The starting design is a 64-residue minibinder with three helices, directed at a putative KNR4-like cell wall assembly and cell proliferation coordinating protein from Flavobacteriaceae.

Target sequence: MNLDEIITHWKKSGIKLNDASSVNEILELEEILKFKFPSSFKYLYSRINGFKDYDSNEHMFTIYPLERIKIEYFDNQNINFIPFCDYLVNSHQIGFSKLDSKIYINYITEKNFNDIVANTFEESLIEIINNSDKIY

Starting design: DEDDLSDEELLEAFLEMIAEHLREHSRIRDFSSPEEYAEYLFKRYGKRYYKKWKRRRRRRRRRR

Predicted structure:
Amino acid sequence: MNLDEIITHWKKSGIKLNDASSVNEILELEEILKFKFPSSFKYLYSRINGFKDYDSNEHMFTIYPLERIKIEYFDNQNINFIPFCDYLVNSHQIGFSKLDSKIYINYITEKNFNDIVANTFEESLIEIINNSDKIY
Amino acid sequence: DEDDLSDEELLEAFLEMIAEHLREHSRIRDFSSPEEYAEYLFKRYGKRYYKKWKRRRRRRRRRR
């Protein structure tokens, strides 16, 4: 399943998606976060800007728009974690580690994150779509 | 019937939905129960999620 198929899957599932982000918005976020997003992330957000209005998939996962990635990053105590997704009512987040660019779970009740979801952004979206044990 | 639920009944249904998901999730490390965790999450984050959930619940019931 590639990124275009992922977007089609969300649309067919009835998930409301925000309009595309601009290249400048993505680059500005990279400067604010001091982090370079992988090409798959930039591809996705250049086509859609996360889920609209706190919408979620059938398993209660939400993909953040860029604006919310920024807010959630600065609300977290761990500056090495860049969240792009949460479960339920922010019971835990899924995001990048700035240290290795891999995808981890960050539990809001814990100070550090150690539970890997995937090595790449695209793989993590597939784990989320498939409701893998790895995203809990 | 379901559209006539009181605000209190709707909130209770939302909190129970969260608690049910948390029981399945199994990561209740700092809380004595899924219900306590659900209350914490709602107080900290819940307003916009709750509004969205109420709209979706009403749309699903209309489609029946």

All structures and binding effects here come from computation rather than measurement.

The binder's first helix lays Met17, Ile18, His21, Leu22 and His25 across a largely hydrophobic target surface formed by Met60, Tyr87, Leu88, Val89 and Tyr136. The loop that follows reaches target Tyr107, Thr109, Glu110 and Asp115. Binder Leu41, in the second helix, and Tyr45, just beyond it, cover target Val89 through Ser91 and Ile108. The basic third helix runs along target Asp53 through Ser56, with its Tyr49 hydrogen bonded to target Arg68 and Asp86.

Each mutant carries substitutions in the binder and is compared with the baseline, the best design up to that point.

The first mutant is Gly46→Ile, in the third helix, where the glycine only grazes target Val89. The predicted outcome is a severely destabilized complex, with no reliable binding mode. A bulky, branched side chain probably does not fit here, or disturbs the turn into the helix.

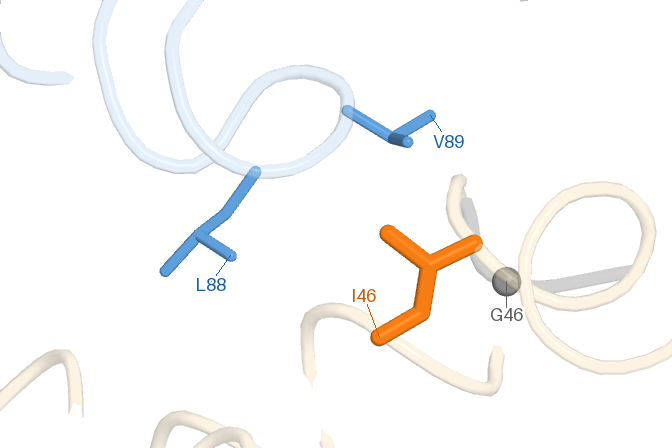
Gly46→Ile beside target Leu88 and Val89, with the old side chain gray, the new one orange and target residues blue. The close-ups each come from a single predicted structure, whose polar contacts are dashed; the text follows the consensus of the predictions, so the two can differ.

His21→Lys and Lys52→Gly come together. The histidine hydrogen bonds to target Tyr87 and rests on Leu88, while the lysine lies against target Tyr54 and Asp55. All told, this mutant is predicted to bind about as well as the baseline, and it is not kept. Lys21 gives up the hydrogen bond but lies on target Met60 and Leu88. Gly52 makes little contact, and binder Arg59 gains a salt bridge to target Asp55. Gains and losses may cancel.

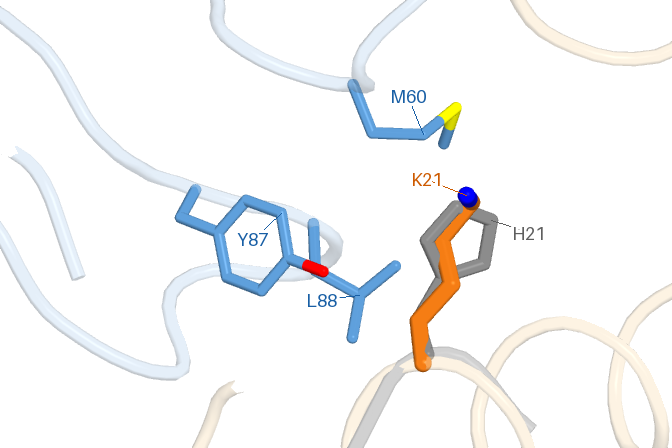
His21→Lys with target Met60, Tyr87 and Leu88.

Ile18→Gly removes a first-helix side chain that sits on target Leu88 and Val89. It likely disfavors complex formation strongly, as the model finds no convincing placement for the binder. Glycine presumably leaves these hydrophobic residues uncovered and also weakens the helix.

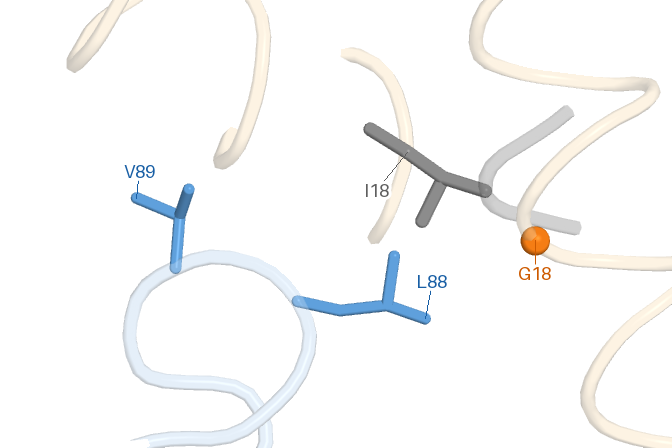
Ile18→Gly with target Leu88 and Val89.

Ile18→Leu alters the same contact, and Tyr45→Met replaces the ring lying on target Asn90 and Ile108. The interface is predicted to be far less stable, with no well-defined arrangement. Leucine changes the shape at position 18 and methionine removes a hydroxyl-bearing ring at 45, so either could be responsible.

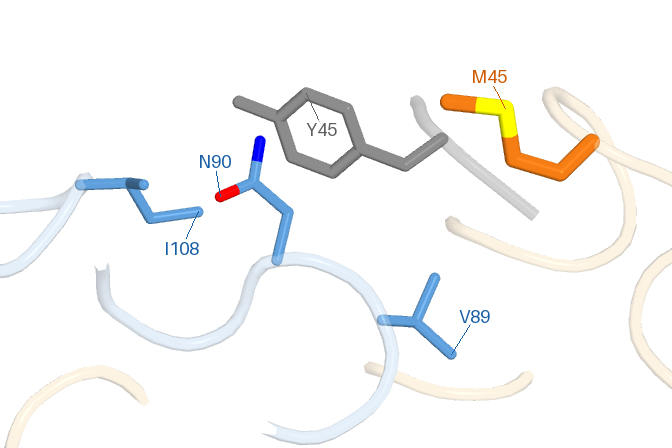
Tyr45→Met, with the mutant laid onto the baseline's pose, near target Val89, Asn90 and Ile108.

Tyr45→Arg again replaces that ring, now alongside Arg48→Lys, whose arginine leans on target Tyr54. The modelled complex is tighter than the baseline, and both substitutions carry forward. Arg45 forms salt bridges with target Glu72 and Asp75, despite the like charge of target Arg68 nearby. Lys48 keeps the Tyr54 contact, and binder Arg44 settles onto target Ile108. The salt bridges are a plausible source of the gain, though neither substitution is tested alone.

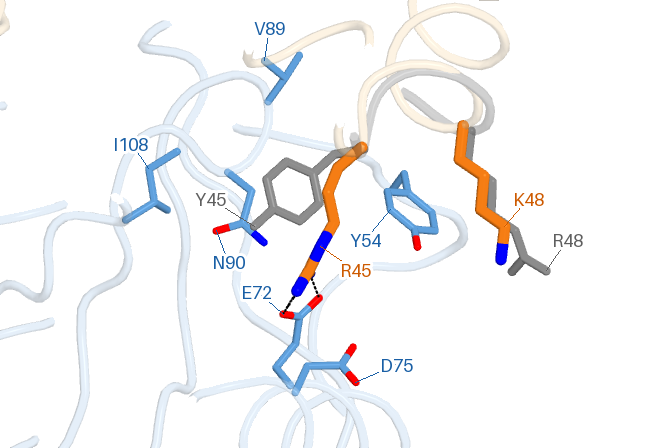
Tyr45→Arg and Arg48→Lys with target Tyr54, Glu72, Asp75, Asn90 and Ile108.

The next mutant combines Phe14→Val, in the first helix, with Arg44→Lys, in the second. The original residues touch target Val89 and Ile108, respectively. The computed result is a large destabilization that leaves the binder's position uncertain. Valine may be too short to reach Val89, and lysine lacks arginine's broad guanidinium group, but their effects cannot be separated.

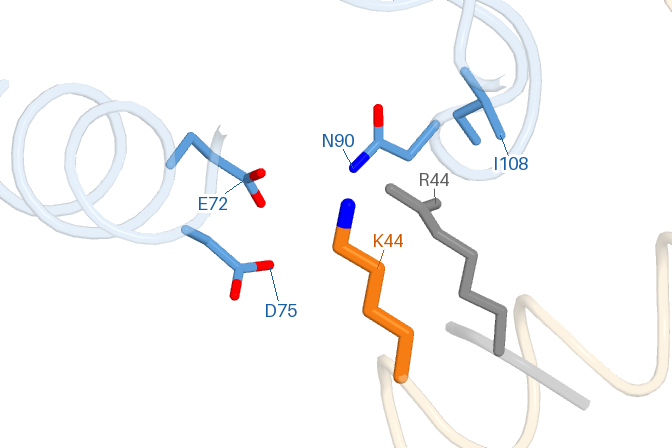
Arg44→Lys with target Glu72, Asp75, Asn90 and Ile108.

Asp30→Thr, Arg44→Tyr and Arg56→Gln are made at once. Asp30, in the loop, brushes target Thr109, and Arg44 lies on target Ile108. Arg56, in the third helix, forms a salt bridge with target Asp55 and hydrogen bonds to Ser56. Overall, the mutant is expected to bind more weakly, so the baseline stands. Thr30 sits closer against Thr109, but Tyr44 makes no lasting contact and neutral Gln56 hardly reaches Asp55. Binder Arg45 also loses its salt bridge to target Asp75. These losses probably outweigh the added packing.

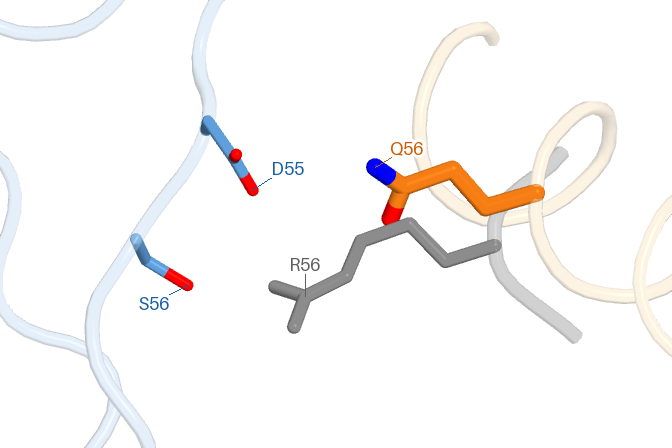
Arg56→Gln with target Asp55 and Ser56.

Leu41→Gln changes the residue covering target Val89 and Ser91, while Arg45→Phe changes the partner of target Glu72 and Asp75. The pair is predicted to work heavily against complex formation, and no dependable structure emerges. A polar amide on a hydrophobic contact and a nonpolar ring among charges are both plausible causes.

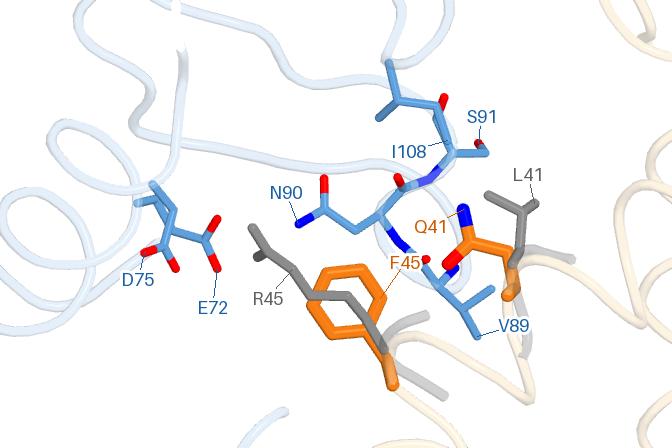
Arg45→Phe and Leu41→Gln, with the mutant laid onto the baseline's pose, near target Glu72, Asp75, Val89 and Ser91.

Leu41→Trp revisits the contact with target Val89 and Ser91, together with Arg44→Glu over target Ile108. The modelled interface is much less stable, and the binder has no clear seat. Tryptophan may overfill the leucine's space, or the shorter, oppositely charged glutamate may fail to stand in for arginine.

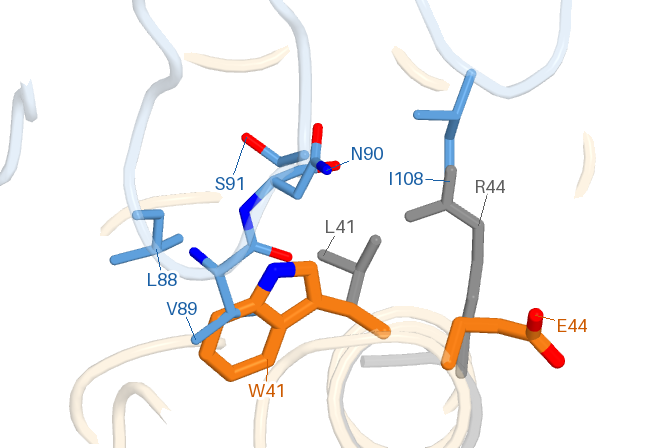
Leu41→Trp and Arg44→Glu, with the mutant laid onto the baseline's pose, near target Val89, Ser91 and Ile108.

Arg45→Leu, on its own, replaces the side chain bridging to target Glu72 and Asp75. The complex is predicted to be far weaker than the baseline, without a credible binding mode. Leucine offers no polar group to this charged pocket. The starting tyrosine is uncharged but has a hydroxyl, which suggests that polarity or reach matters beyond the salt bridges themselves.

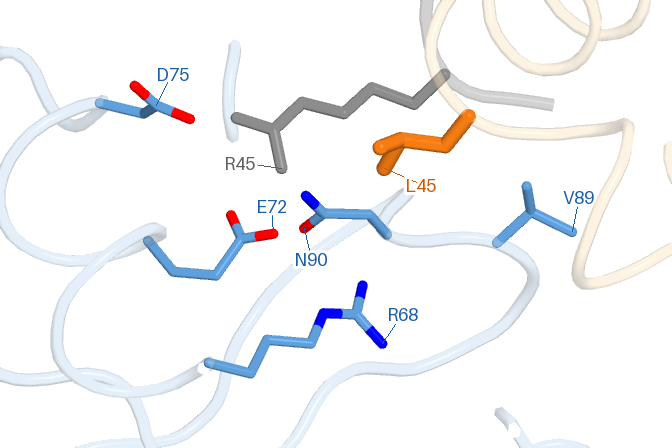
Arg45→Leu with target Arg68, Glu72, Asp75 and Asn90.

Lys52→Ala shortens the third-helix residue lying against target Tyr54 and Asp55. The predicted outcome is a more stable complex, and this becomes the baseline. Ala52 still touches Tyr54. Binder Arg59 gains a salt bridge to target Asp55, and binder Arg55 trades its salt bridge with target Asp53 for a hydrogen bond to that residue's backbone. The same shifts appear in the Gly52 mutant, so a small residue probably lets the helix settle differently. Unlike glycine, alanine also supports the helix and keeps a methyl group on the tyrosine.

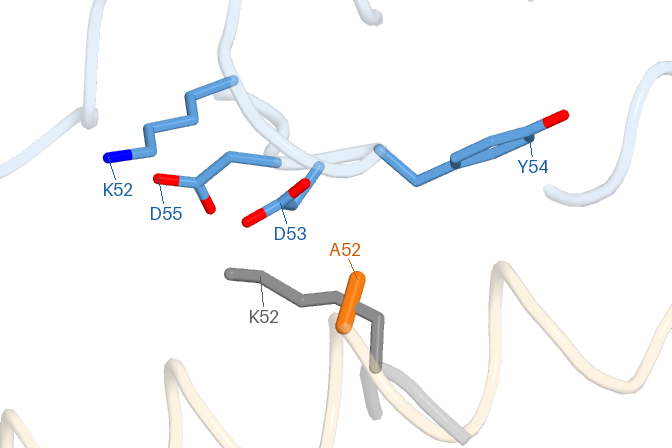
Lys52→Ala with the target's own Lys52, Asp53, Tyr54 and Asp55.

His21→Arg, Arg29→Gln and Arg45→Glu arrive together. His21 now touches target Met60, Tyr87 and Leu88, hydrogen bonding to the tyrosine. Arg29 has no persistent partner, and Arg45 pairs with target Glu72 and Asp75 and touches Asn90. Taken as a whole, the mutant is computed to bind more strongly, and all three substitutions are kept.

Arg21 retains the histidine's packing, extends to target His59 and hydrogen bonds to the backbone of target Glu58. Binder Met17 and Ile18 gain contact with target Leu88, while Gln29 remains unengaged. Glu45 hydrogen bonds to target Asn90, although it sits near the like charge of Glu72. The broader first-helix contact may explain the gain, but no substitution is isolated. Position 45 evidently need not be positive.

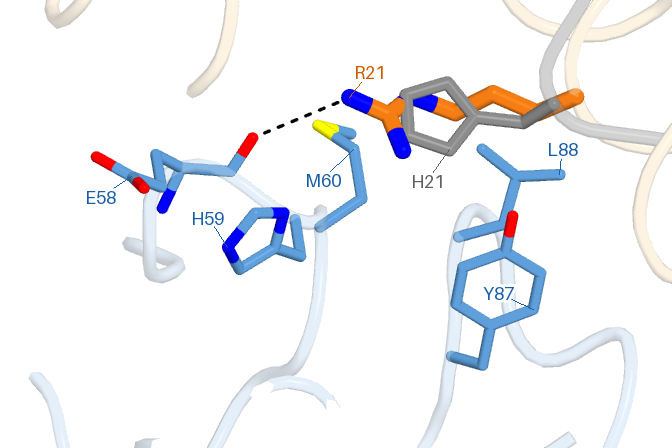
His21→Arg with target Glu58, His59, Met60, Tyr87 and Leu88.

Glu45→Gly removes the side chain that lies against target Asn90 and hydrogen bonds to it. This likely hinders complex formation severely, since the model no longer places the binder with any certainty. Any relief from repulsion by target Glu72 seems small beside the lost polar contact and the added flexibility in the loop.

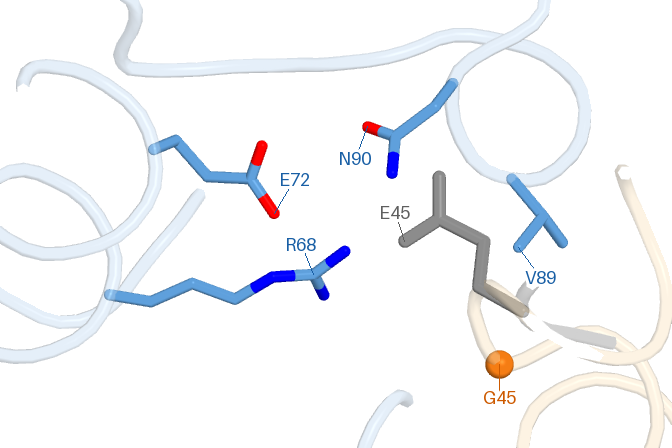
Glu45→Gly with target Arg68, Glu72, Val89 and Asn90.

Glu45→Ser, at the same Asn90 contact, is combined with Tyr49→His and Arg56→Leu. Tyr49 nestles among target Tyr54, Asp86, Leu88 and Val89 and hydrogen bonds to Arg68 and Asp86. Arg56 holds target Asp55 and Ser56. The resulting interface is predicted to be far less stable, with no trustworthy geometry. Serine and histidine may be too short to reach their predecessors' partners, and leucine cannot form a salt bridge. The blame cannot be assigned to any one of them.

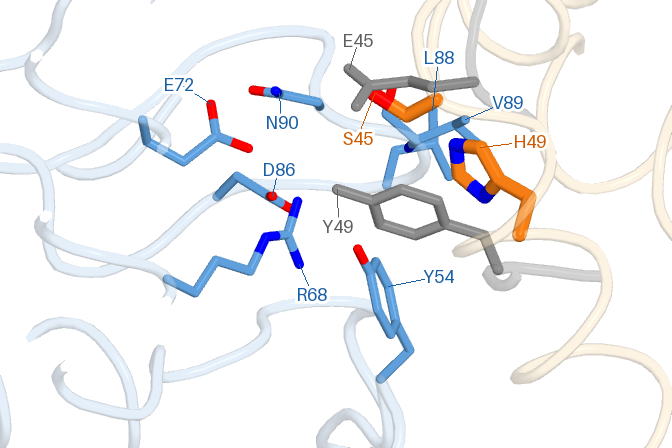
Tyr49→His and Glu45→Ser, with the mutant laid onto the baseline's pose, near target Tyr54, Arg68, Asp86 and Asn90.

Leu22→Arg changes a first-helix residue resting on target Leu88. The modelled complex is much looser than the baseline. Arg22 only skims target Leu88 and Ser91, and neighboring binder residues lose contacts too: Met17 with Leu88, Ile18 with Val89 and Arg21 with Tyr87. New hydrogen bonds from binder Arg21 and Glu45 do not compensate. A charge on this hydrophobic face appears to unseat the helix.

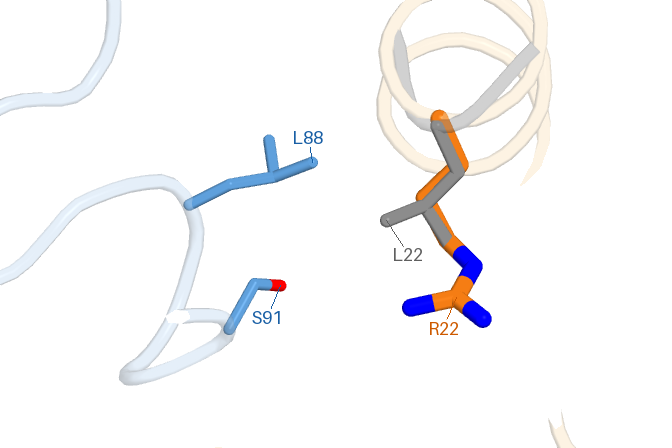
Leu22→Arg with target Leu88 and Ser91.

Arg27→Lys is paired with Trp53→Ser. Arg27, in the loop, lies on target Tyr107 and forms salt bridges with Glu110 and Asp115, while Trp53, in the third helix, just brushes target Met60. The predicted outcome is a less stable complex, and the mutant is set aside. Lys27 keeps Tyr107 and Glu110 but loses Asp115, and Ser53 has no stable target contact. Binder Met17 and Ile18 also slip off target Leu88. Arginine may be better at spanning both carboxylates, and the tryptophan may help brace the first helix.

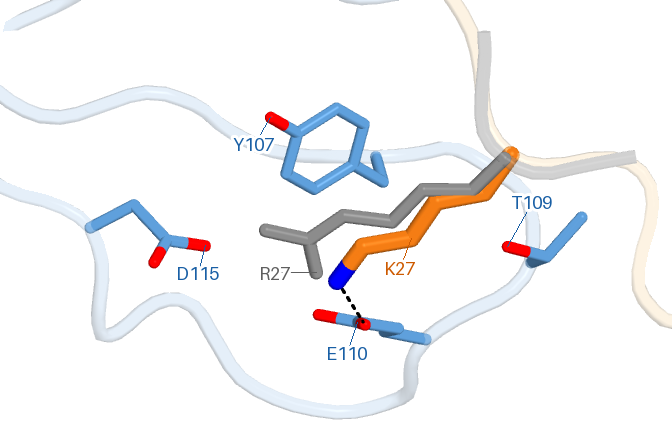
Arg27→Lys with target Tyr107, Thr109, Glu110 and Asp115.

The best design overall carries His21→Arg, Arg29→Gln, Tyr45→Glu, Arg48→Lys and Lys52→Ala. It is predicted to bind far better than the starting design, through a confidently modelled interface.

Final design: DEDDLSDEELLEAFLEMIAERLREHSRIQDFSSPEEYAEYLFKREGKKYYKAWKRRRRRRRRRR

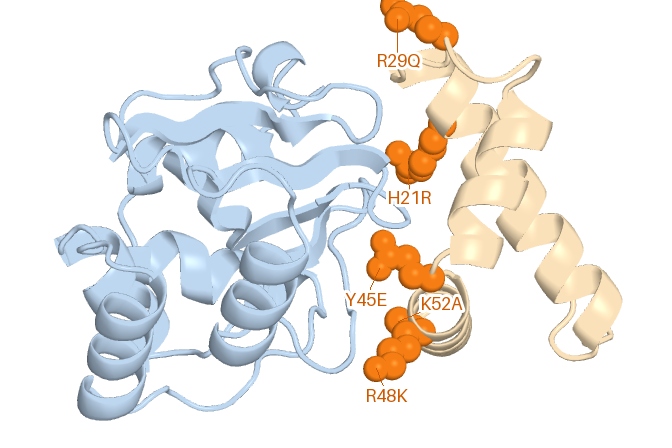
The whole final complex, with the target pale blue, the binder pale orange and side chains that differ from the start as orange spheres.

Against this target, the predictions favor a close hydrophobic fit over its Leu88 and Val89, supplied by binder Phe14, Met17, Ile18, Leu22, Leu41 and Tyr49. The clearest warnings are against glycine at binder position 18, arginine at 22 and isoleucine in place of Gly46. The case for keeping Phe14, Leu41 and Tyr49 rests on their contacts and on combined mutants.

Around that core, the models prefer long, polar side chains. Binder position 45 accepts tyrosine, arginine or glutamate near target Asn90, but not leucine or glycine. The best design uses Arg21 to reach the target's Glu58 backbone, Arg27 for Glu110 and Asp115, Arg44 for Ile108 and the backbone of Val89 and Asn90, and Arg56 and Arg59 for Asp55. Every mutant replacing Arg27, Arg44 or Arg56 is predicted to bind more weakly, though always alongside other substitutions. At binder position 52 the predictions favor a small residue, with alanine resting on target Tyr54 and leaving Asp55 to the arginines farther along the helix.